# A nanobody at the surface of ParC

The target was the partitioning-associated protein ParC from Pseudomonadota, or possibly one domain of it: MIAIEPKALQEAADAHLVRGAEIRAAEDGEGLVVIVDLGEDRRVVGLARNRGVRYFQSFDGAAALLLERGISKFAANTVGWTPRTQPKWMKHRGHNCEGLIAAASI

The starting binder was a nanobody of 118 residues: EVQLVESGGGLVQPGGSLTLSCAASGSIANALFLAWYRQAPGKKRELVAGILRSGFLLYADSVKGRFTISRDNAKNSVYLQMNSLRAEDTAVYYCAVIFPGPRLEPHWGQGTLVTVSS

The site on ParC included a helical face formed by Ala8, Glu11, Ala12, Asp14 and Ala15, followed by His16 and Leu17 in a loop. Nearby target strands supplied Leu38, Asp41 and Arg43, with Glu40 in the loop between them. Numbering is sequential along each chain and follows no antibody scheme.

All the structures were computed, and every effect on binding was a judgement drawn from a structure prediction model's assessment of the interface, with nothing measured. In each round a script edited the working design, meaning the best nanobody up to that point.

## CDR2 and CDR3

In round 1, Leu57Ile in CDR2 appeared detrimental to predicted binding and was dropped. Isoleucine keeps leucine's size and moves the branch closer to the backbone. Neither the starting nanobody nor this variant could be placed reliably on ParC, so there were no contacts to explain the difference.

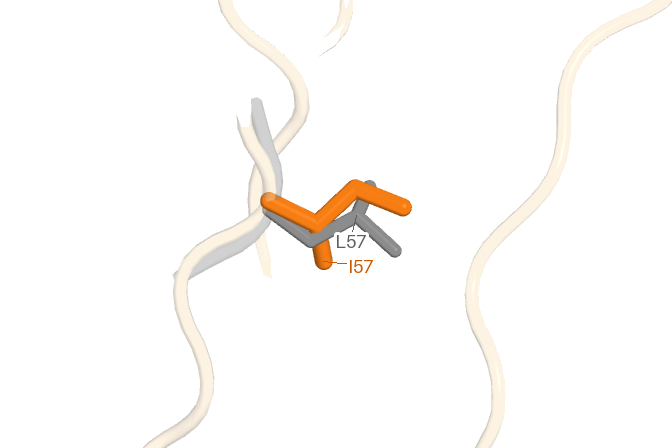
The Leu57Ile edit, with no target residue near enough to draw; close-ups show the old side chain in gray, the new one in orange and any target residues in blue. These views use one predicted model apiece and draw its polar contacts as dashes; only those that persist from model to model count as bonds in the text.

Round 2 made Pro106Asp in CDR3, which by the prediction left the nanobody binding more tightly, and this became the working design. The complex now had a defined pose, although binder Asp106 made no lasting contact with ParC. The effect may have been indirect, since removing a proline frees the backbone and could let the loop settle differently.

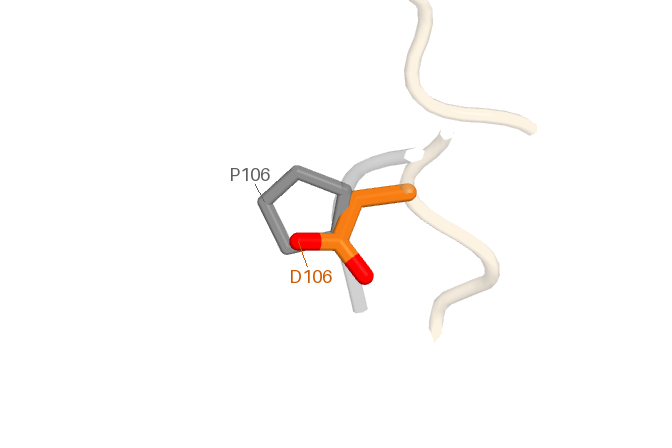
The Pro106Asp edit, with no target residue close enough to be shown.

The Gly55Asp and Ile98Leu variant of round 3 was predicted to gain affinity, and both edits were carried forward. Binder position 55 had no steady partner before or after, but Leu98 rested against target Ala15, which Ile98 had only grazed. Elsewhere, binder Phe56 gained contact with target Leu38, and binder Asp61 with target Glu40. Binder Glu46 also no longer sat near the like charge of target Glu40, nor binder Lys64 near target Arg43. Closer packing and less repulsion may both have helped, though neither edit could be credited alone.

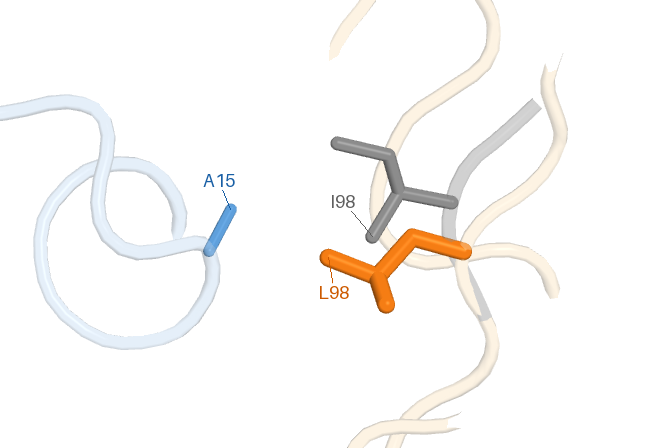
The Ile98Leu edit beside target Ala15.

## The helical face and its neighbouring strands

With Phe33Ile, Ser54Val, Phe56Asn and Leu58Val in place in round 4, predicted binding fell far below that of the working design, and no reliable pose remained. Binder Phe33 had covered target Leu17, Phe56 had lain across target Ile4, Ala8, Leu38 and Arg43, and Leu58 had also met target Leu38. The edits cut back this nonpolar surface and removed the hydroxyl through which binder Ser54 hydrogen-bonded to target Glu11. Any of those losses could have mattered.

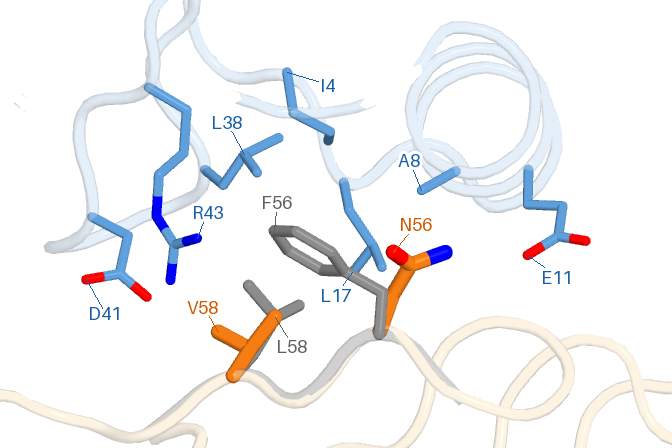
Phe56Asn and Leu58Val laid onto the earlier design's pose, among target residues including Ile4, Ala8, Leu38 and Arg43.

Round 5, Leu32Ile with Phe33Tyr, was flagged by the model as probably looser than the working design. Binder Tyr33 still lay against target Leu17, while Ile32 kept target Asp14 and Ala15 but let go of Glu11. The backbone hydrogen bond from binder Arg53 to that glutamate went too. So did the contacts gained with target Leu38 and Glu40 in round 3, and binder Glu46 again approached the like charge of target Glu40. These conservative edits seemed to have disturbed the fit well beyond CDR1.

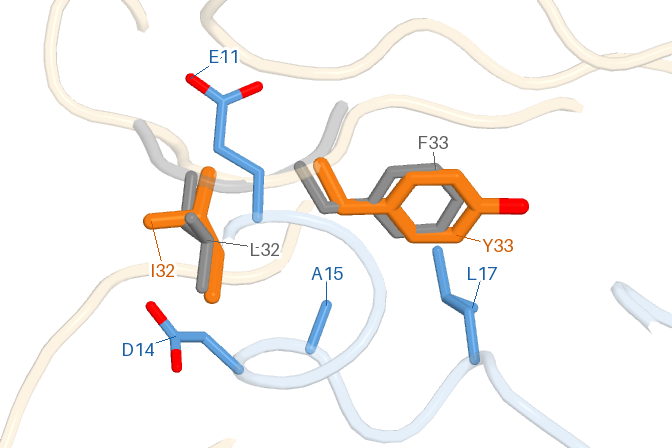
Leu32Ile and Phe33Tyr with target Glu11, Asp14, Ala15 and Leu17.

In round 6, the binder bearing Leu32Asp and Leu57Asp was predicted to hold ParC far less well, and it could not be placed with confidence. Binder Leu32 had sat against target Glu11, Asp14 and Ala15, so an aspartate there would trade nonpolar contact for a negative charge among acids. Binder Leu57 had only brushed target Asp41 and Arg43. That made position 32 the likelier cause, although the edits were not separated.

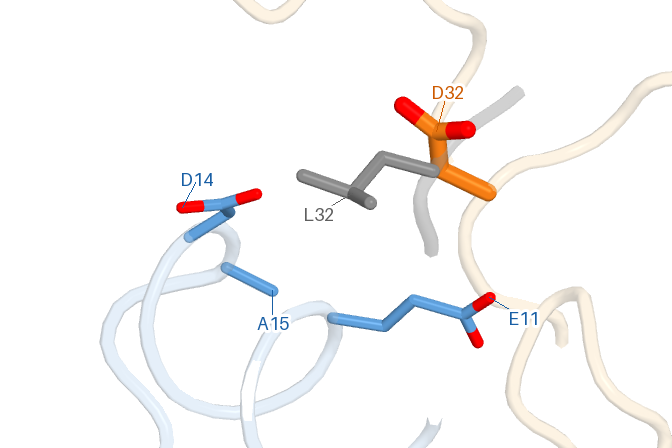
Leu32Asp with target Glu11, Asp14 and Ala15.

## The rim near target His16

Round 7 combined Leu57Ile, Pro100Ser, Gly101Lys and Leu104Asp, which together appeared inconsequential for predicted binding and were not kept. Binder Asp104 hydrogen-bonded to target His16, where leucine had simply leaned on it, and Lys101 came just within reach of target Asp14. Binder Ile57 skimmed target Arg43, and position 100 still had no stable contact. This rim apparently could accept a polar interaction in place of a nonpolar one, unless gains and losses among the edits cancelled.

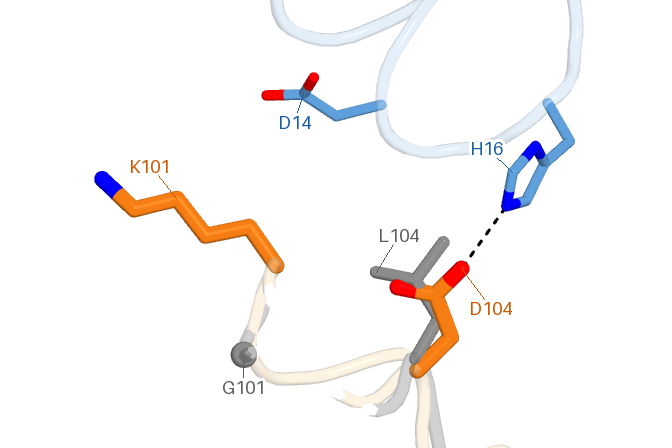
Leu104Asp and Gly101Lys with target Asp14 and His16.

## Around target Glu11 and Ala15

Leu52Val and Phe56Tyr, in round 8, were computed to leave the nanobody binding far less tightly, with no dependable pose. Binder Leu52 had reached target Glu11 and Ala12, and valine may have been too short to do so. Tyrosine at binder position 56 also brought a hydroxyl to a largely nonpolar patch, so either edit might have been responsible.

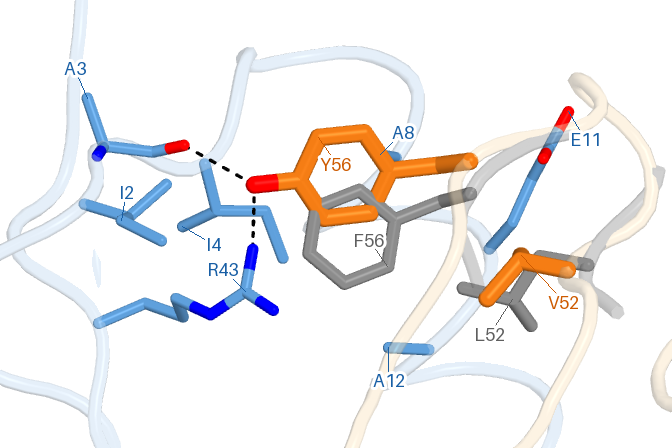
Phe56Tyr and Leu52Val with target residues including Ile4, Ala8, Glu11, Ala12 and Arg43.

The Ser54His and Leu98Tyr variant of round 9 was expected to lose a great deal of affinity, and its placement was uncertain. Binder Ser54 had tucked against target Lys7 and held Glu11 through both backbone and side-chain hydrogen bonds, while binder Leu98 had met target Ala15. A ring at either position may have needed more room than the helix allowed.

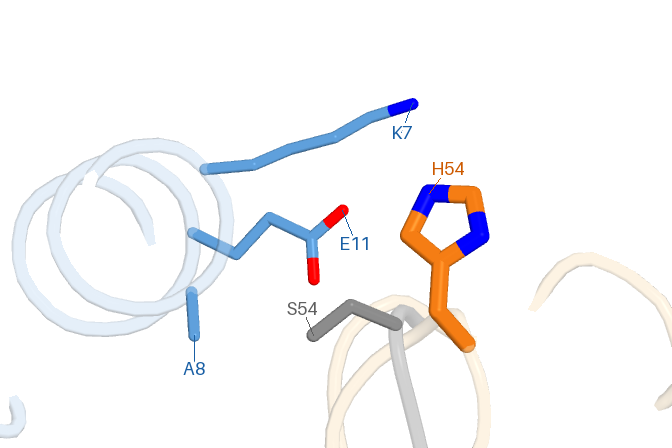
Ser54His with target Lys7, Ala8 and Glu11.

With Leu32Pro, Ser54Thr, Tyr59Ala and Leu104Ser in round 10, the binder badly underperformed the working design in the prediction and lost its defined pose. Proline could have distorted CDR1 where it met the target helix, and threonine, though it keeps a hydroxyl, might have crowded target Glu11. The other edits trimmed side chains that had lightly touched target Asp41 and rested on His16. The blame could not be divided among them.

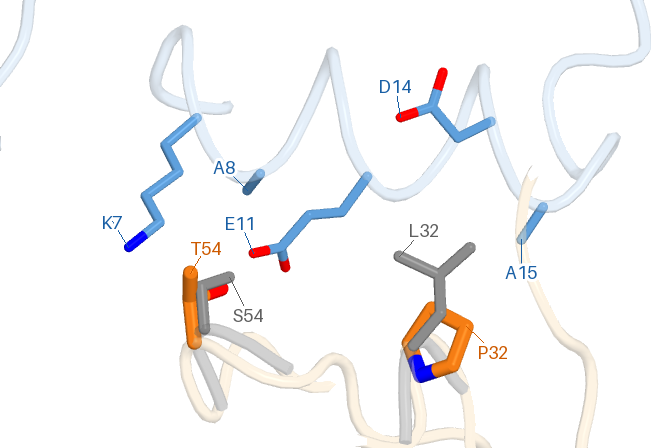
Ser54Thr and Leu32Pro with target Lys7, Ala8, Glu11, Asp14 and Ala15.

Round 11 brought Phe33Tyr, Leu52Arg, Leu58Ile and Leu98Phe, a set the model flagged as far looser. No trustworthy pose emerged. Arginine at binder position 52 might seem a natural partner for target Glu11, but the leucine had also fitted against target Ala12, where a long charged group could be hard to house. The accompanying edits altered the side chains facing target Leu17, Leu38 and Ala15, so this was only one possible cause.

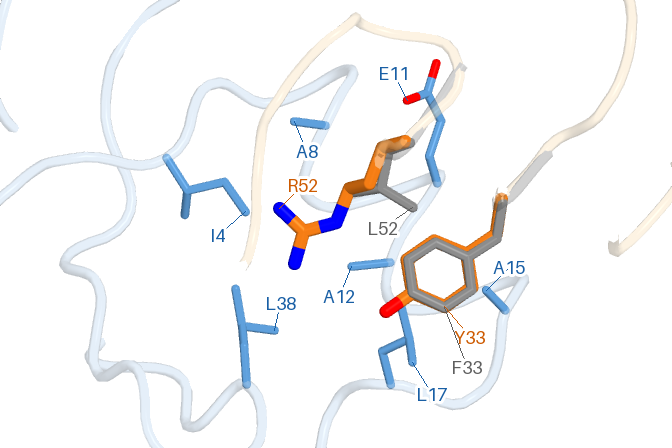
Leu52Arg and Phe33Tyr laid onto the earlier design's pose, with target residues including Glu11, Ala12 and Leu17.

The binder bearing Leu32Glu, Phe33Asn, Arg53Lys and Leu58Ile in round 12 was predicted to stick far worse, and it found no settled position. As in round 6, an acid at binder position 32 would have faced target Glu11 and Asp14. Target Leu17 also lost its aromatic partner. The milder changes, opposite target Glu11 and Leu38, could not be judged separately.

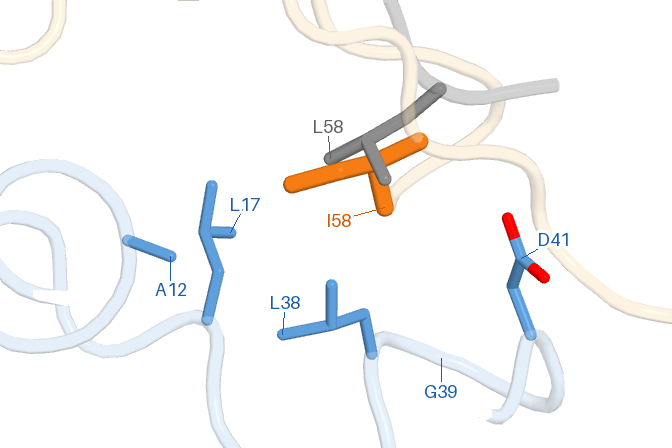
Leu58Ile with target Ala12, Leu17, Leu38, Gly39 and Asp41.

In round 13, Leu32Arg with Leu98Phe appeared severely detrimental to predicted binding, leaving the pose unresolved. Both binder leucines had touched target Ala15, and the larger replacements may have overfilled the space around it. Offering a positive charge to target Glu11 and Asp14 was not enough to rescue this pair.

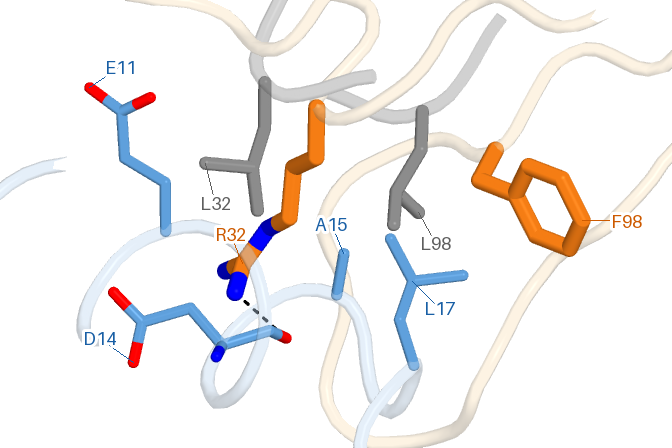
Leu32Arg and Leu98Phe with target Glu11, Asp14, Ala15 and Leu17.

Round 14 made Phe33Trp, Leu52Tyr, Phe56Trp and Leu98Val, which in the model left binding far weaker and the nanobody without a clear placement. Bulkier rings would have faced target Leu17 and the helix around Ala8 and Ala12, while the side chain facing target Ala15 became shorter. The surface stayed broadly hydrophobic, which suggested a problem of shape.

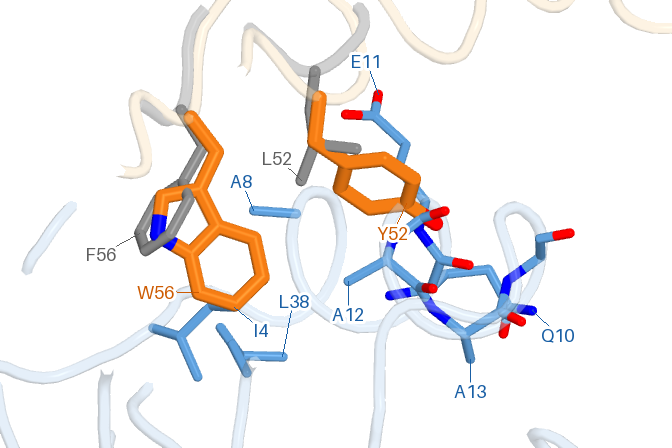
Phe56Trp and Leu52Tyr laid onto the earlier design's pose, with target residues including Ile4, Ala8, Glu11, Ala12 and Leu38.

The Leu52Ile and Arg53Lys variant of round 15 was predicted to lose much of its affinity, although it kept a readable pose. Binder Ile52 retained target Glu11 and Ala12 and even added Leu17. Binder Lys53 lay against target Glu11 but lacked the backbone hydrogen bond seen with arginine. Such a bond depends on exactly where the loop sits, so either edit could have disrupted it, and its loss may have outweighed the extra packing.

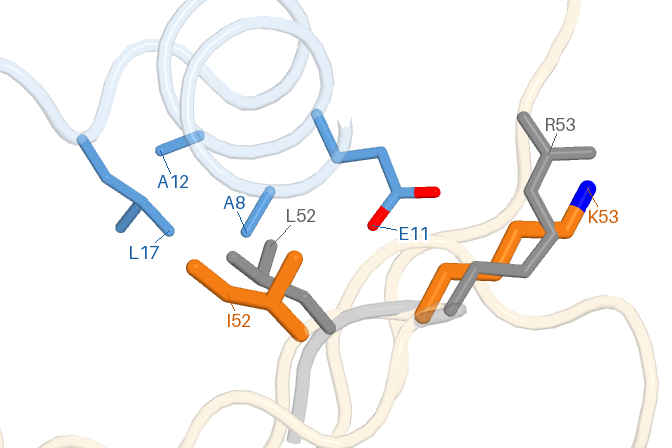
Leu52Ile and Arg53Lys with target Ala8, Glu11, Ala12 and Leu17.

## From the helix to the strand at target Arg43

With Ala29Ser, Phe56Val, Leu57Ile and Pro100Ser in round 16, the binder outperformed the working design in predicted binding and replaced it. Neither new serine made steady contact. Binder Val56 touched only target Ala8, giving up Ile4, Leu38 and Arg43, and binder Ser54 lost target Lys7. In exchange, binder Ile57 formed a backbone hydrogen bond to target Arg43, and binder Leu58 reached target Asp41.

The smaller residue at 56 may have let CDR2 lie closer to the target strand. Leu57Ile had been unfavorable alone in round 1 and had made no such bond in round 7, so the gain could be assigned only to the combination.

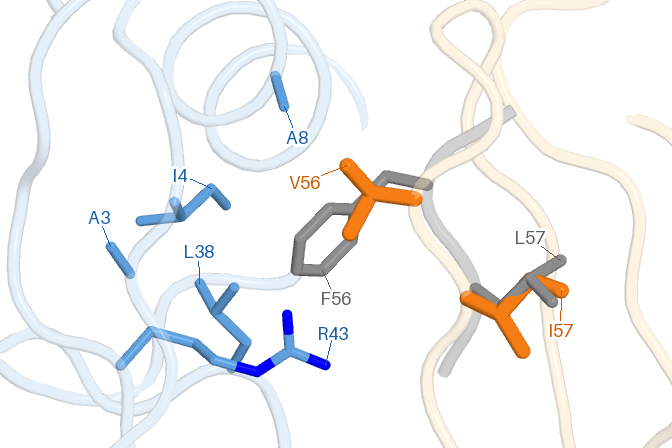
Phe56Val and Leu57Ile with target Ala3, Ile4, Ala8, Leu38 and Arg43.

Round 17, with Phe33Met, Arg53Val, Val56Trp and Leu58Tyr, was flagged in the prediction as far looser than the new working design. Binder Met33 kept target Leu17 and Trp56 spread over target Ile4, Ala8 and Leu38, but binder Tyr58 scarcely reached target Leu38 and lost Asp41. Backbone hydrogen bonds from binder positions 53, 57 and 61 to target Glu11, Arg43 and Glu40, respectively, all disappeared. The larger rings may have propped CDR2 away from those partners.

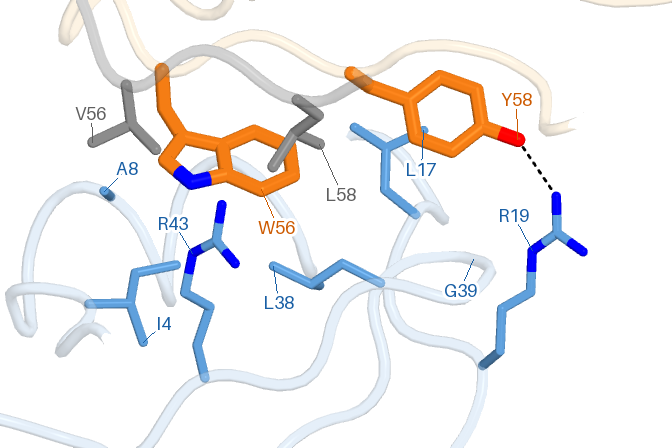
Leu58Tyr and Val56Trp with target residues including Ile4, Ala8, Leu38 and Arg43.

In round 18, the binder bearing Leu32Arg and Leu98Phe, the pair from round 13, was again predicted to stick far worse and had no reliable pose. Binder Leu98 now only grazed target Ala15 in the working design, whereas Leu32 still sat firmly on the target helix. The changes of round 16 had evidently not made this pair any easier to accommodate.

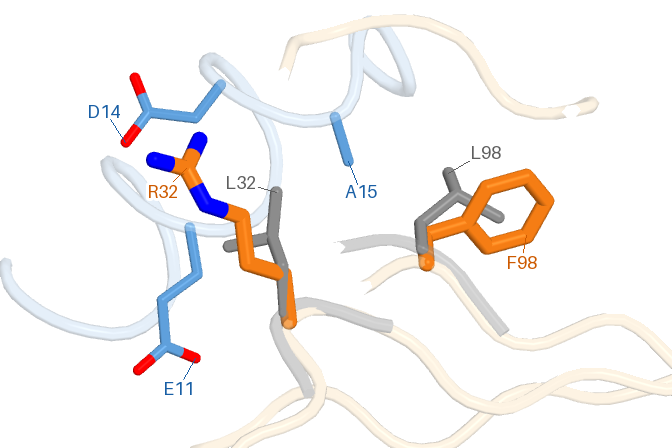
Leu32Arg and Leu98Phe with target Glu11, Asp14 and Ala15.

In round 19, Val56Tyr with Leu104Trp appeared detrimental to predicted binding and was not kept. Binder Tyr56 lay on target Ile4 and Ala8 and hydrogen-bonded to target Arg43 and the backbone of Ala3. Binder Ser54 and Leu98 also regained their packing against target Lys7 and Ala15, respectively. However, binder Ile57 lost its backbone bond to target Arg43, and binder Leu58 lost target Asp41, which now lay near the like charge of binder Asp61. Binder Trp104 kept target His16 but not Ala15. As in round 17, a ring at 56 came with a poorer fit along the strand, which may have cost more than the new contacts returned.

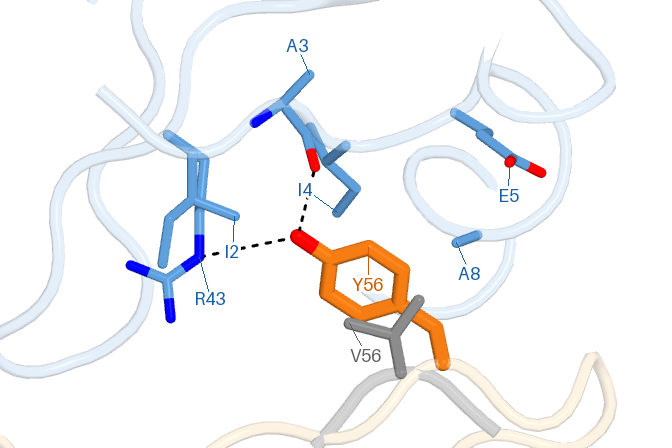
Val56Tyr with target residues including Ala3, Ile4, Ala8 and Arg43.

## The whole interface

The best design was that of round 16, carrying Ala29Ser, Gly55Asp, Phe56Val, Leu57Ile, Ile98Leu, Pro100Ser and Pro106Asp. It was predicted to bind far better than the start, with a confidently modelled interface.

Its sequence was: EVQLVESGGGLVQPGGSLTLSCAASGSISNALFLAWYRQAPGKKRELVAGILRSDVILYADSVKGRFTISRDNAKNSVYLQMNSLRAEDTAVYYCAVLFSGPRLEDHWGQGTLVTVSS

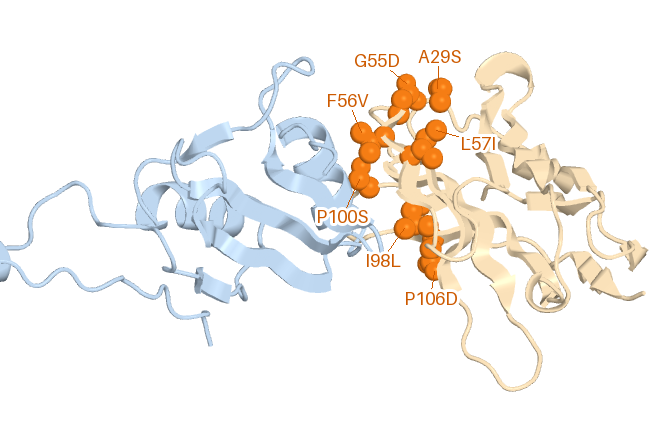
The whole final complex, with ParC in pale blue, the nanobody in pale orange and the side chains that differ from the start as orange spheres.

Over the helix and its adjoining loop, the predictions favored nonpolar side chains of well-matched size. Binder Leu32 covered target Glu11, Asp14 and Ala15, Leu52 covered target Ala8, Glu11 and Ala12, and Phe33 met target Leu17. Binder Arg53 and the small, hydroxyl-bearing Ser54 supplied the hydrogen bonds to target Glu11. Leucine remained the favored residue at binder position 98. Binder Leu104 lay on target Ala15 and His16, though a hydrogen-bonding aspartate had been tolerated there in one combination.

Along the strand, the predictions favored close backbone pairing, with binder Ile57, Tyr59 and Asp61 bonded to target Arg43, Asp41 and Glu40, respectively, despite the like charges in the last pair. That fit came with a compact valine at binder position 56, leucine at 58 against target Leu38 and Asp41, and a salt bridge from binder Lys64 to target Asp41.

The predictions disfavored variants with a charge or proline at binder position 32, replacements at 33 or 52 to 54, rings at 58 or 98, and tyrosine or tryptophan at 56. All of these came alongside other edits, so each individual warning is an inference. Taken together, the results favored keeping the backbone hydrogen bonds to target Glu11 and the strand over adding side-chain contact at their expense.